Engineer: The target is the ribosomal silencing factor RsfS from Spirochaetota. Its site spans strands, helices and loops, and the binder is a 67-residue minibinder.

Target sequence: MKKEQEIAKEFIKILDDKKVEDISCIMISEALPIADYFIIGTVQSSHQVSAIVKEAEDLARKFNFRIINRHATEQNGWFLLDFNIVIIHLFTPEMREYYQLENLWKKYAVNKESLEPLKH

Starting binder: MTLEEQIEKFKKSKEEGGFKSRKSQIKFLKLFMKLLAAIKNNPSLSEEEKEEIEEELEKMIEETKNQ

Analyst: The site mixes hydrophobic side chains, including the target's Ile34, Trp78, Leu104 and Trp105, with polar ones such as its Asp82 and Gln100. All structures and outcomes here are computed predictions, not assay results. Each candidate makes swaps in the baseline, the best binder so far, and is compared with it.

Engineer: Is Phe32Val with Met33Tyr, both in helix 2, an improvement over the start?

Analyst: No, it's a predicted step backward. The binder's Phe32 and Met33 both lie against target Leu104 and Trp105, but the candidate has no reliable placement. Valine may cover too little while tyrosine crowds its neighbours, though their effects can't be separated.

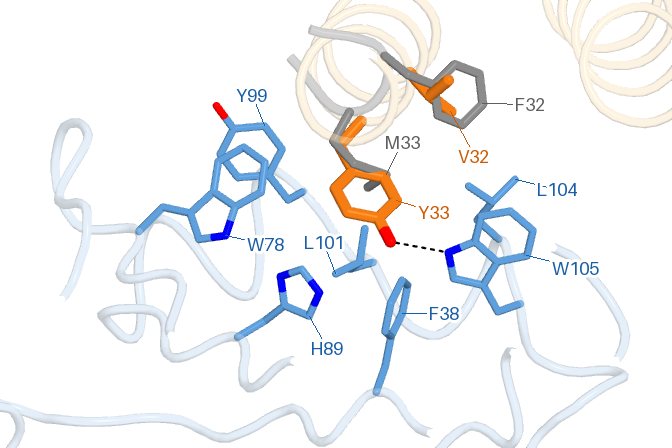
Met33Tyr and Phe32Val near target Trp78, Leu104 and Trp105, with old side chains gray, new ones orange and target residues blue. Each close-up shows one of several predicted models, with close polar atoms joined by dashes; the text follows the consensus of the predictions, so the two can differ.

Engineer: Does Gln25Lys with Ile61Leu strengthen binding?

Analyst: Yes, predicted binding strengthens, and both swaps enter the baseline. In helix 2, Lys25 keeps glutamine's hydrogen bond to the target's Pro33 backbone. In helix 3, Leu61 settles against target Leu32, which isoleucine only grazes. The binder's Lys65 gains target Pro33, though Phe32 loses target Trp105. Leucine's different branching may fit better, but either swap could contribute.

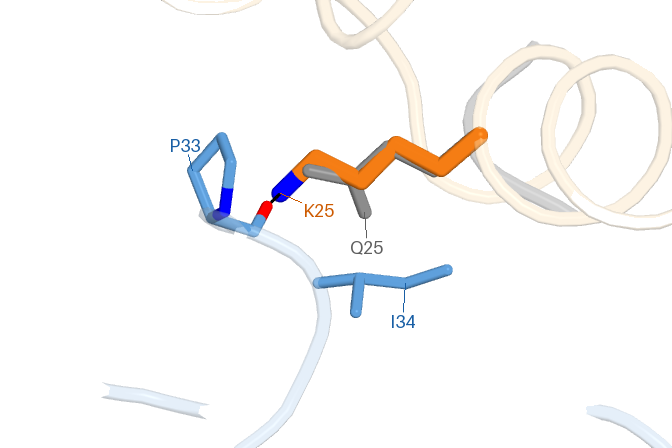
Gln25Lys beside target Pro33 and Ile34.

Engineer: Would you expect Lys30Glu with Phe32Leu to destabilise the complex?

Analyst: Yes, it's likely destabilised. Along helix 2, position 30 shifts from target Leu80 to Trp78, and position 32 from target Leu104 to Trp105. Those exchanges don't clearly explain the decline, though reversing a charge or removing an aromatic ring might.

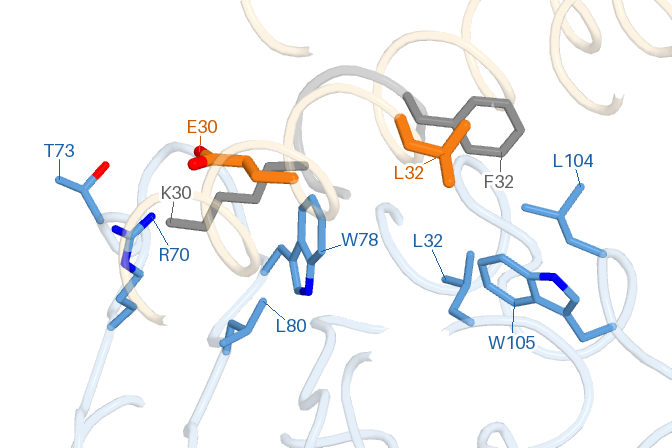
Lys30Glu and Phe32Leu with target Trp78, Leu80, Leu104 and Trp105.

Engineer: Would Arg22Leu with Ala37Gln, both in helix 2, hurt how the binder sticks?

Analyst: Yes, it's predicted to hurt. The binder's Arg22 makes a salt bridge with target Asp82 and hydrogen bonds to the target backbone at Ile34 and Asn84. Leucine keeps only the contact with target Ile68. Gln37 adds a bond to the target's Tyr99 backbone and Lys25 takes over the salt bridge, apparently without making up the loss.

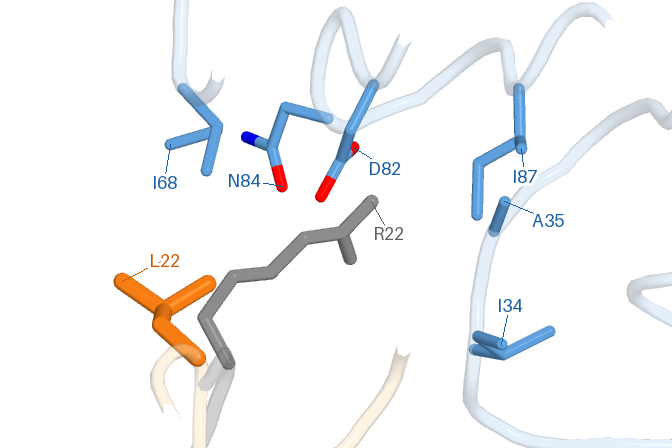
Arg22Leu among target Ile34, Ile68, Asp82 and Asn84.

Engineer: If built, would Phe32Asn with Asn41Tyr beat the baseline?

Analyst: Probably not; it's predicted to fall far short. In the baseline's helix 2, Phe32 touches target Leu104 and Asn41 bonds to the target's Tyr98 backbone. The candidate's position is uncertain, so I can only infer a cost from making a hydrophobic contact polar, enlarging a compact hydrogen bonder, or both.

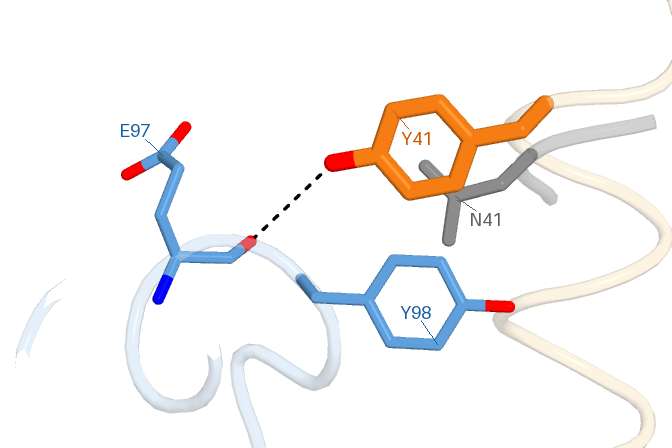
Asn41Tyr beside target Glu97 and Tyr98.

Engineer: If Arg22Gln and Leu29Lys were the only differences, would binding remain the same?

Analyst: No, predicted binding drops sharply, with no dependable bound arrangement. Arginine's salt bridge is removed, and helix 2's Leu29, which rests on target Ile34 and Phe38, becomes charged. Taking a charge out of water onto such a hydrophobic surface is plausibly costly.

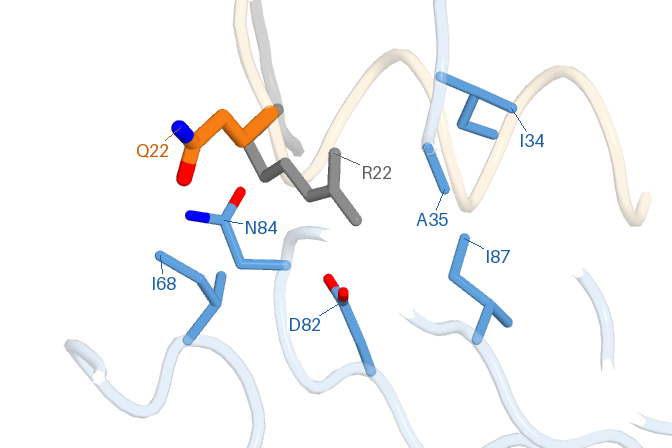
Arg22Gln, laid onto the earlier design's pose, near target Ile34, Asp82 and Asn84.

Engineer: Is Met33Gln with Leu36Met an improvement?

Analyst: Yes, a predicted improvement, and both helix 2 swaps carry forward. Met33 lies against target Trp78, Leu101 and Trp105; glutamine keeps the leucine contact and hydrogen bonds to that Trp105. Met36 retains target Leu104. Nearby, the binder's Phe32 regains target Trp105 and Lys40 bonds to target Gln100. An amide may suit tryptophan's ring NH, but neither swap is tested alone.

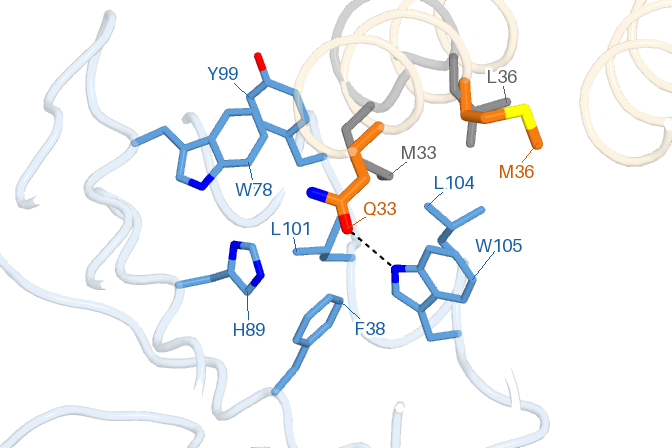
Met33Gln and Leu36Met with target Trp78, Leu101, Leu104 and Trp105.

Engineer: Does Arg22Asn with Lys34Ser strengthen binding?

Analyst: No, modelled binding gets much weaker. The binder's Arg22 pairs with target Asp82, while Lys34, further along helix 2, bonds to target Gln75 and leans on target Trp78 and Tyr99. The shorter, neutral replacements may not reach these partners, though there's no trustworthy complex to confirm that.

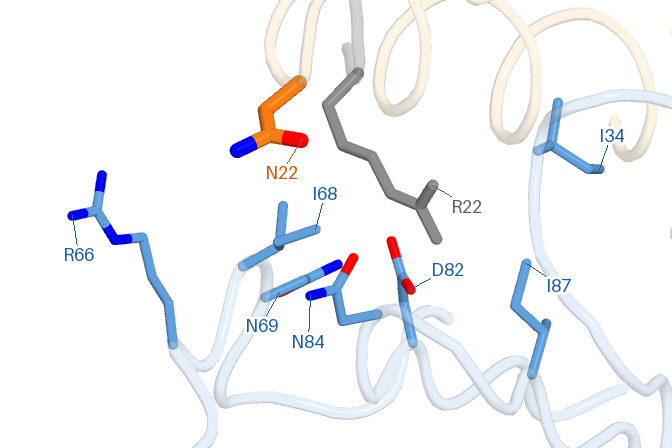
Arg22Asn near target Ile34, Asp82 and Asn84.

Engineer: Would you expect Glu15Lys with Phe32Tyr to destabilise the complex?

Analyst: No, predicted stability stays about the same, and the baseline stands. Position 15, in helix 1, makes no lasting target contact with either charge. The binder's Tyr32 keeps target Trp105 but loses target Leu104, suggesting that another aromatic ring is tolerable here.

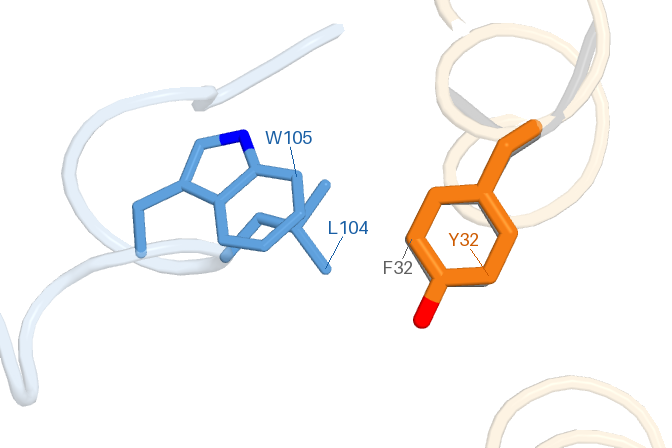
Phe32Tyr beside target Leu104 and Trp105.

Engineer: Would Phe32Leu with Lys40Arg hurt how the binder sticks?

Analyst: Yes, it's predicted to hurt badly. Leucine keeps target Trp105 but gives up target Leu104. Lys40, in helix 2, hydrogen bonds to the target's Gln100 and Tyr98 backbone, whereas arginine merely brushes that region. Keeping the charge doesn't keep the bonds, perhaps because arginine's broad tip fits differently.

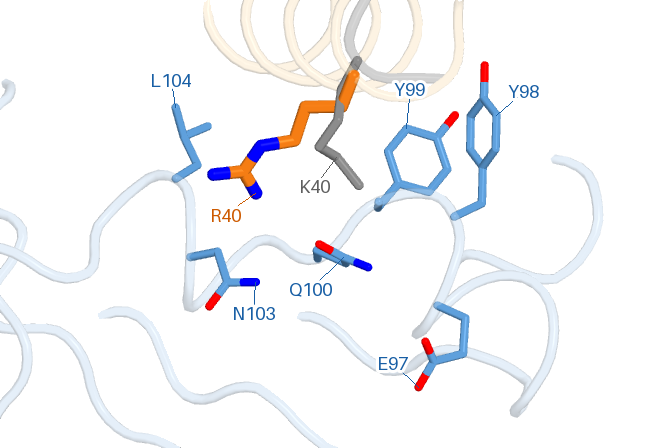
Lys40Arg near target Tyr98, Gln100, Asn103 and Leu104.

Engineer: If built, would Phe19Arg with Asn41Tyr beat the baseline?

Analyst: Probably not; its computed binding falls far short. Phe19, in a binder loop, covers target Leu32 and Pro33, while arginine finds no stable partner. Tyr41 still touches target Tyr98, but its backbone hydrogen bond moves to target Glu97. Both the lost hydrophobic cover and the added bulk could matter.

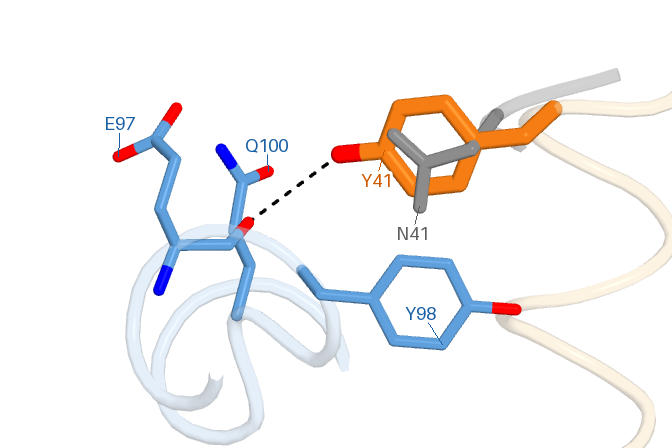
Asn41Tyr with target Glu97, Tyr98 and Gln100.

Engineer: With only Lys34Arg and Lys40Leu, would binding remain the same?

Analyst: No, it's expected to decrease. The binder's Arg34 stays against target Trp78 and Tyr99 but lacks the bond to target Gln75. Leu40 touches target Gln100, yet its side chain can't make lysine's hydrogen bonds. Packing alone seems insufficient across this pair.

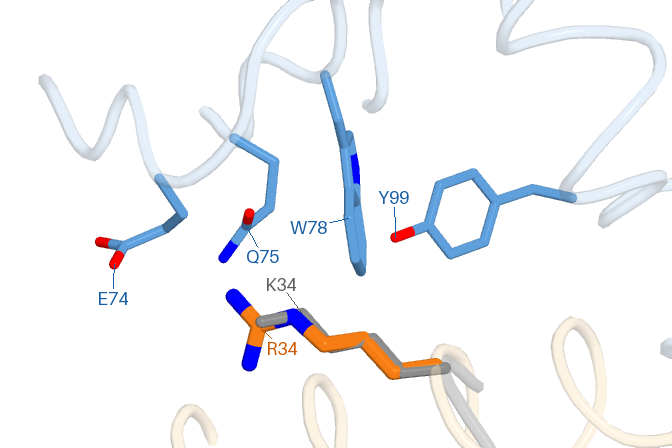
Lys34Arg near target Gln75, Trp78 and Tyr99.

Engineer: Is Lys30Tyr with Ala37Phe an improvement?

Analyst: No, it's a large step backward in the predictions. Tyr30 keeps target Trp78 and trades target Leu80 for Thr73. Phe37 meets target Tyr98 and Tyr99, as alanine does, but the binder's Phe32, Lys34 and Lys40 all lose interactions. The added rings may wedge helix 2 out of its close fit.

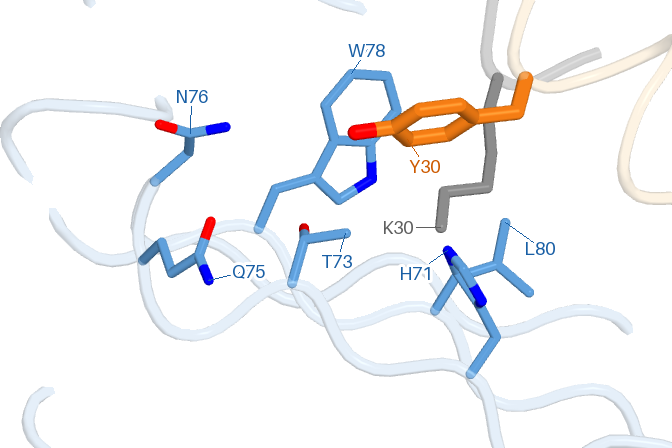
Lys30Tyr among target Thr73, Trp78 and Leu80.

Engineer: Does Phe19Tyr with Leu29Phe strengthen binding?

Analyst: No, predicted binding gets weaker. Tyr19 has no persistent target contact, while Phe29 leaves target Phe38 and lies on target Leu32, Pro33 and Ile34. The binder's Lys25 also loses its backbone bond. The larger residue at 29 may displace the loop's ring, or tyrosine's hydroxyl may suit that patch poorly.

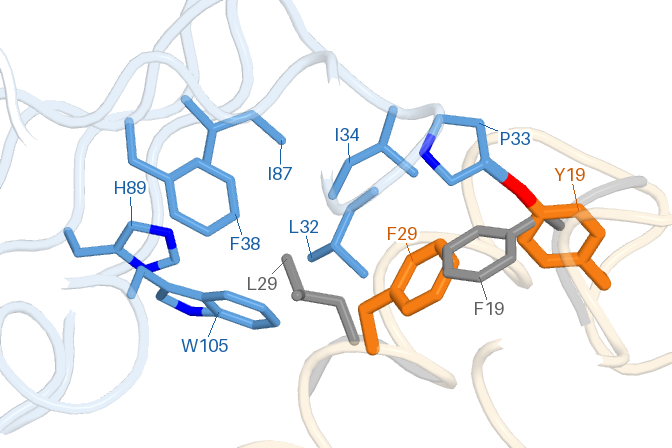
Leu29Phe and Phe19Tyr with target Leu32, Pro33, Ile34 and Phe38.

Engineer: Would you expect Lys40Ala with Leu61Ile to destabilise the complex?

Analyst: Yes, destabilisation is expected. Alanine loses lysine's bonds to target Tyr98 and Gln100. Ile61 keeps target Leu32 but not target Trp105, and the binder's Phe19 and Lys65 both come away from that leucine. The cost may be shared between hydrogen bonding and hydrophobic fit.

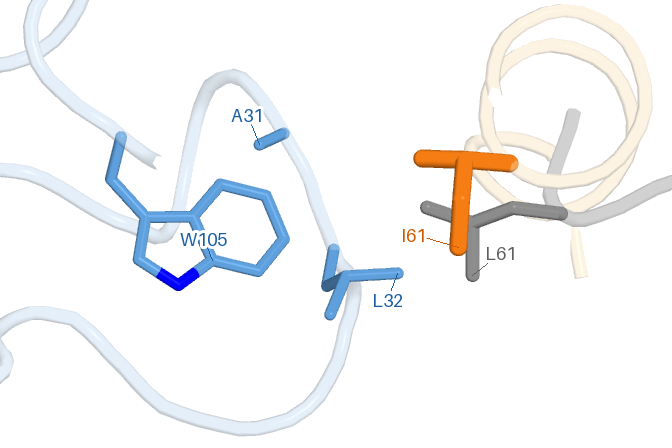
Leu61Ile near target Ala31, Leu32 and Trp105.

Engineer: Would Arg22Gln with Lys25Ala hurt how the binder sticks?

Analyst: No, there's no real predicted effect, so the baseline stays. Gln22 replaces the salt bridge with a hydrogen bond to target Asp82, and Ala25 still touches target Ile34. Both positions lose their bonds to the target backbone. A neutral partner for the aspartate may suffice, which points to Leu29Lys as the likelier problem in the earlier Arg22Gln candidate.

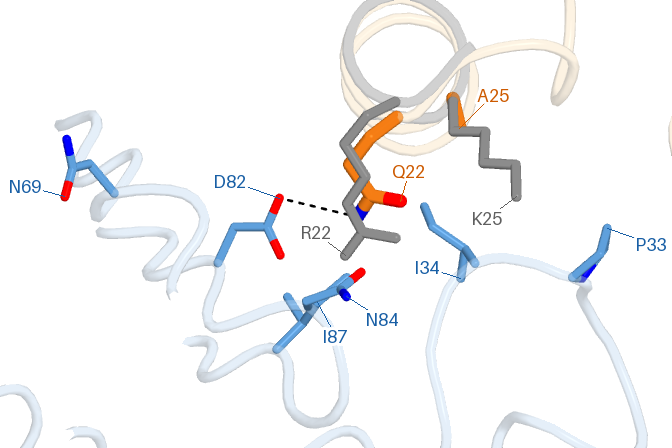
Arg22Gln and Lys25Ala with target Pro33, Ile34, Asp82 and Asn84.

Engineer: If built, would Arg22Tyr with Ile26Val beat the baseline?

Analyst: Probably not; it's predicted to fall short. Tyr22 rests on target Ile68 without arginine's polar bonds, and the binder's Lys25 loses its bond to target Pro33. Val26, in helix 2, keeps target Asp82 and adds target Leu80, so the missing polar interactions seem the likelier cause.

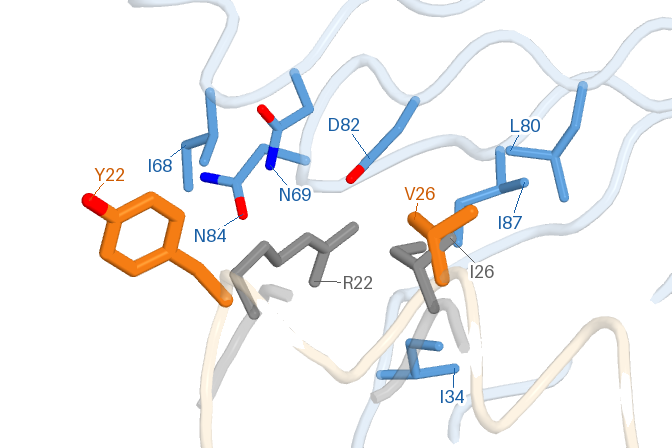
Arg22Tyr and Ile26Val near target Ile68, Leu80 and Asp82.

Engineer: Which design comes out best overall?

Analyst: The one carrying Gln25Lys, Met33Gln, Leu36Met and Ile61Leu. Its predicted binding is far better than the start's, and its interface is modelled with confidence.

Final binder: MTLEEQIEKFKKSKEEGGFKSRKSKIKFLKLFQKLMAAIKNNPSLSEEEKEEIEEELEKMLEETKNQ

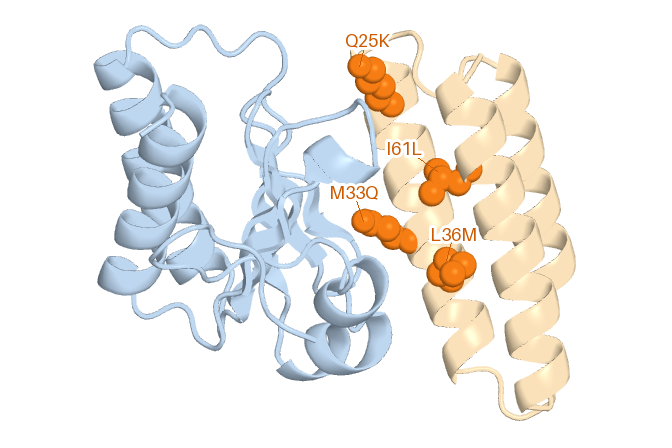
The whole final complex, with the target pale blue, the binder pale orange and side chains that differ from the start as orange spheres.

Engineer: What does this target want from a binder?

Analyst: The predictions favor an interface carried by helix 2, with the binder's Phe19 and Leu61 supporting it around target Leu32. They favor an aliphatic Leu29 against target Ile34 and Phe38, an aromatic ring at 32 against target Trp105, Met36 on target Leu104, and a small residue at 37.

Around that packing, they favor well-placed polar groups: arginine or possibly glutamine at 22 for target Asp82, Gln33 for target Trp105, Lys34 for target Gln75, and Lys40 and Asn41 for the target's Tyr98 backbone. Binder position 30 fares best as lysine, while 15 and 25 look more tolerant.

Because the swaps come in pairs, each single-position preference is an inference. Still, the predictions argue against charging the binder's hydrophobic positions 19 and 29, shrinking 32, adding large rings at 30, 33, 37 or 41, and replacing Lys40, even with arginine.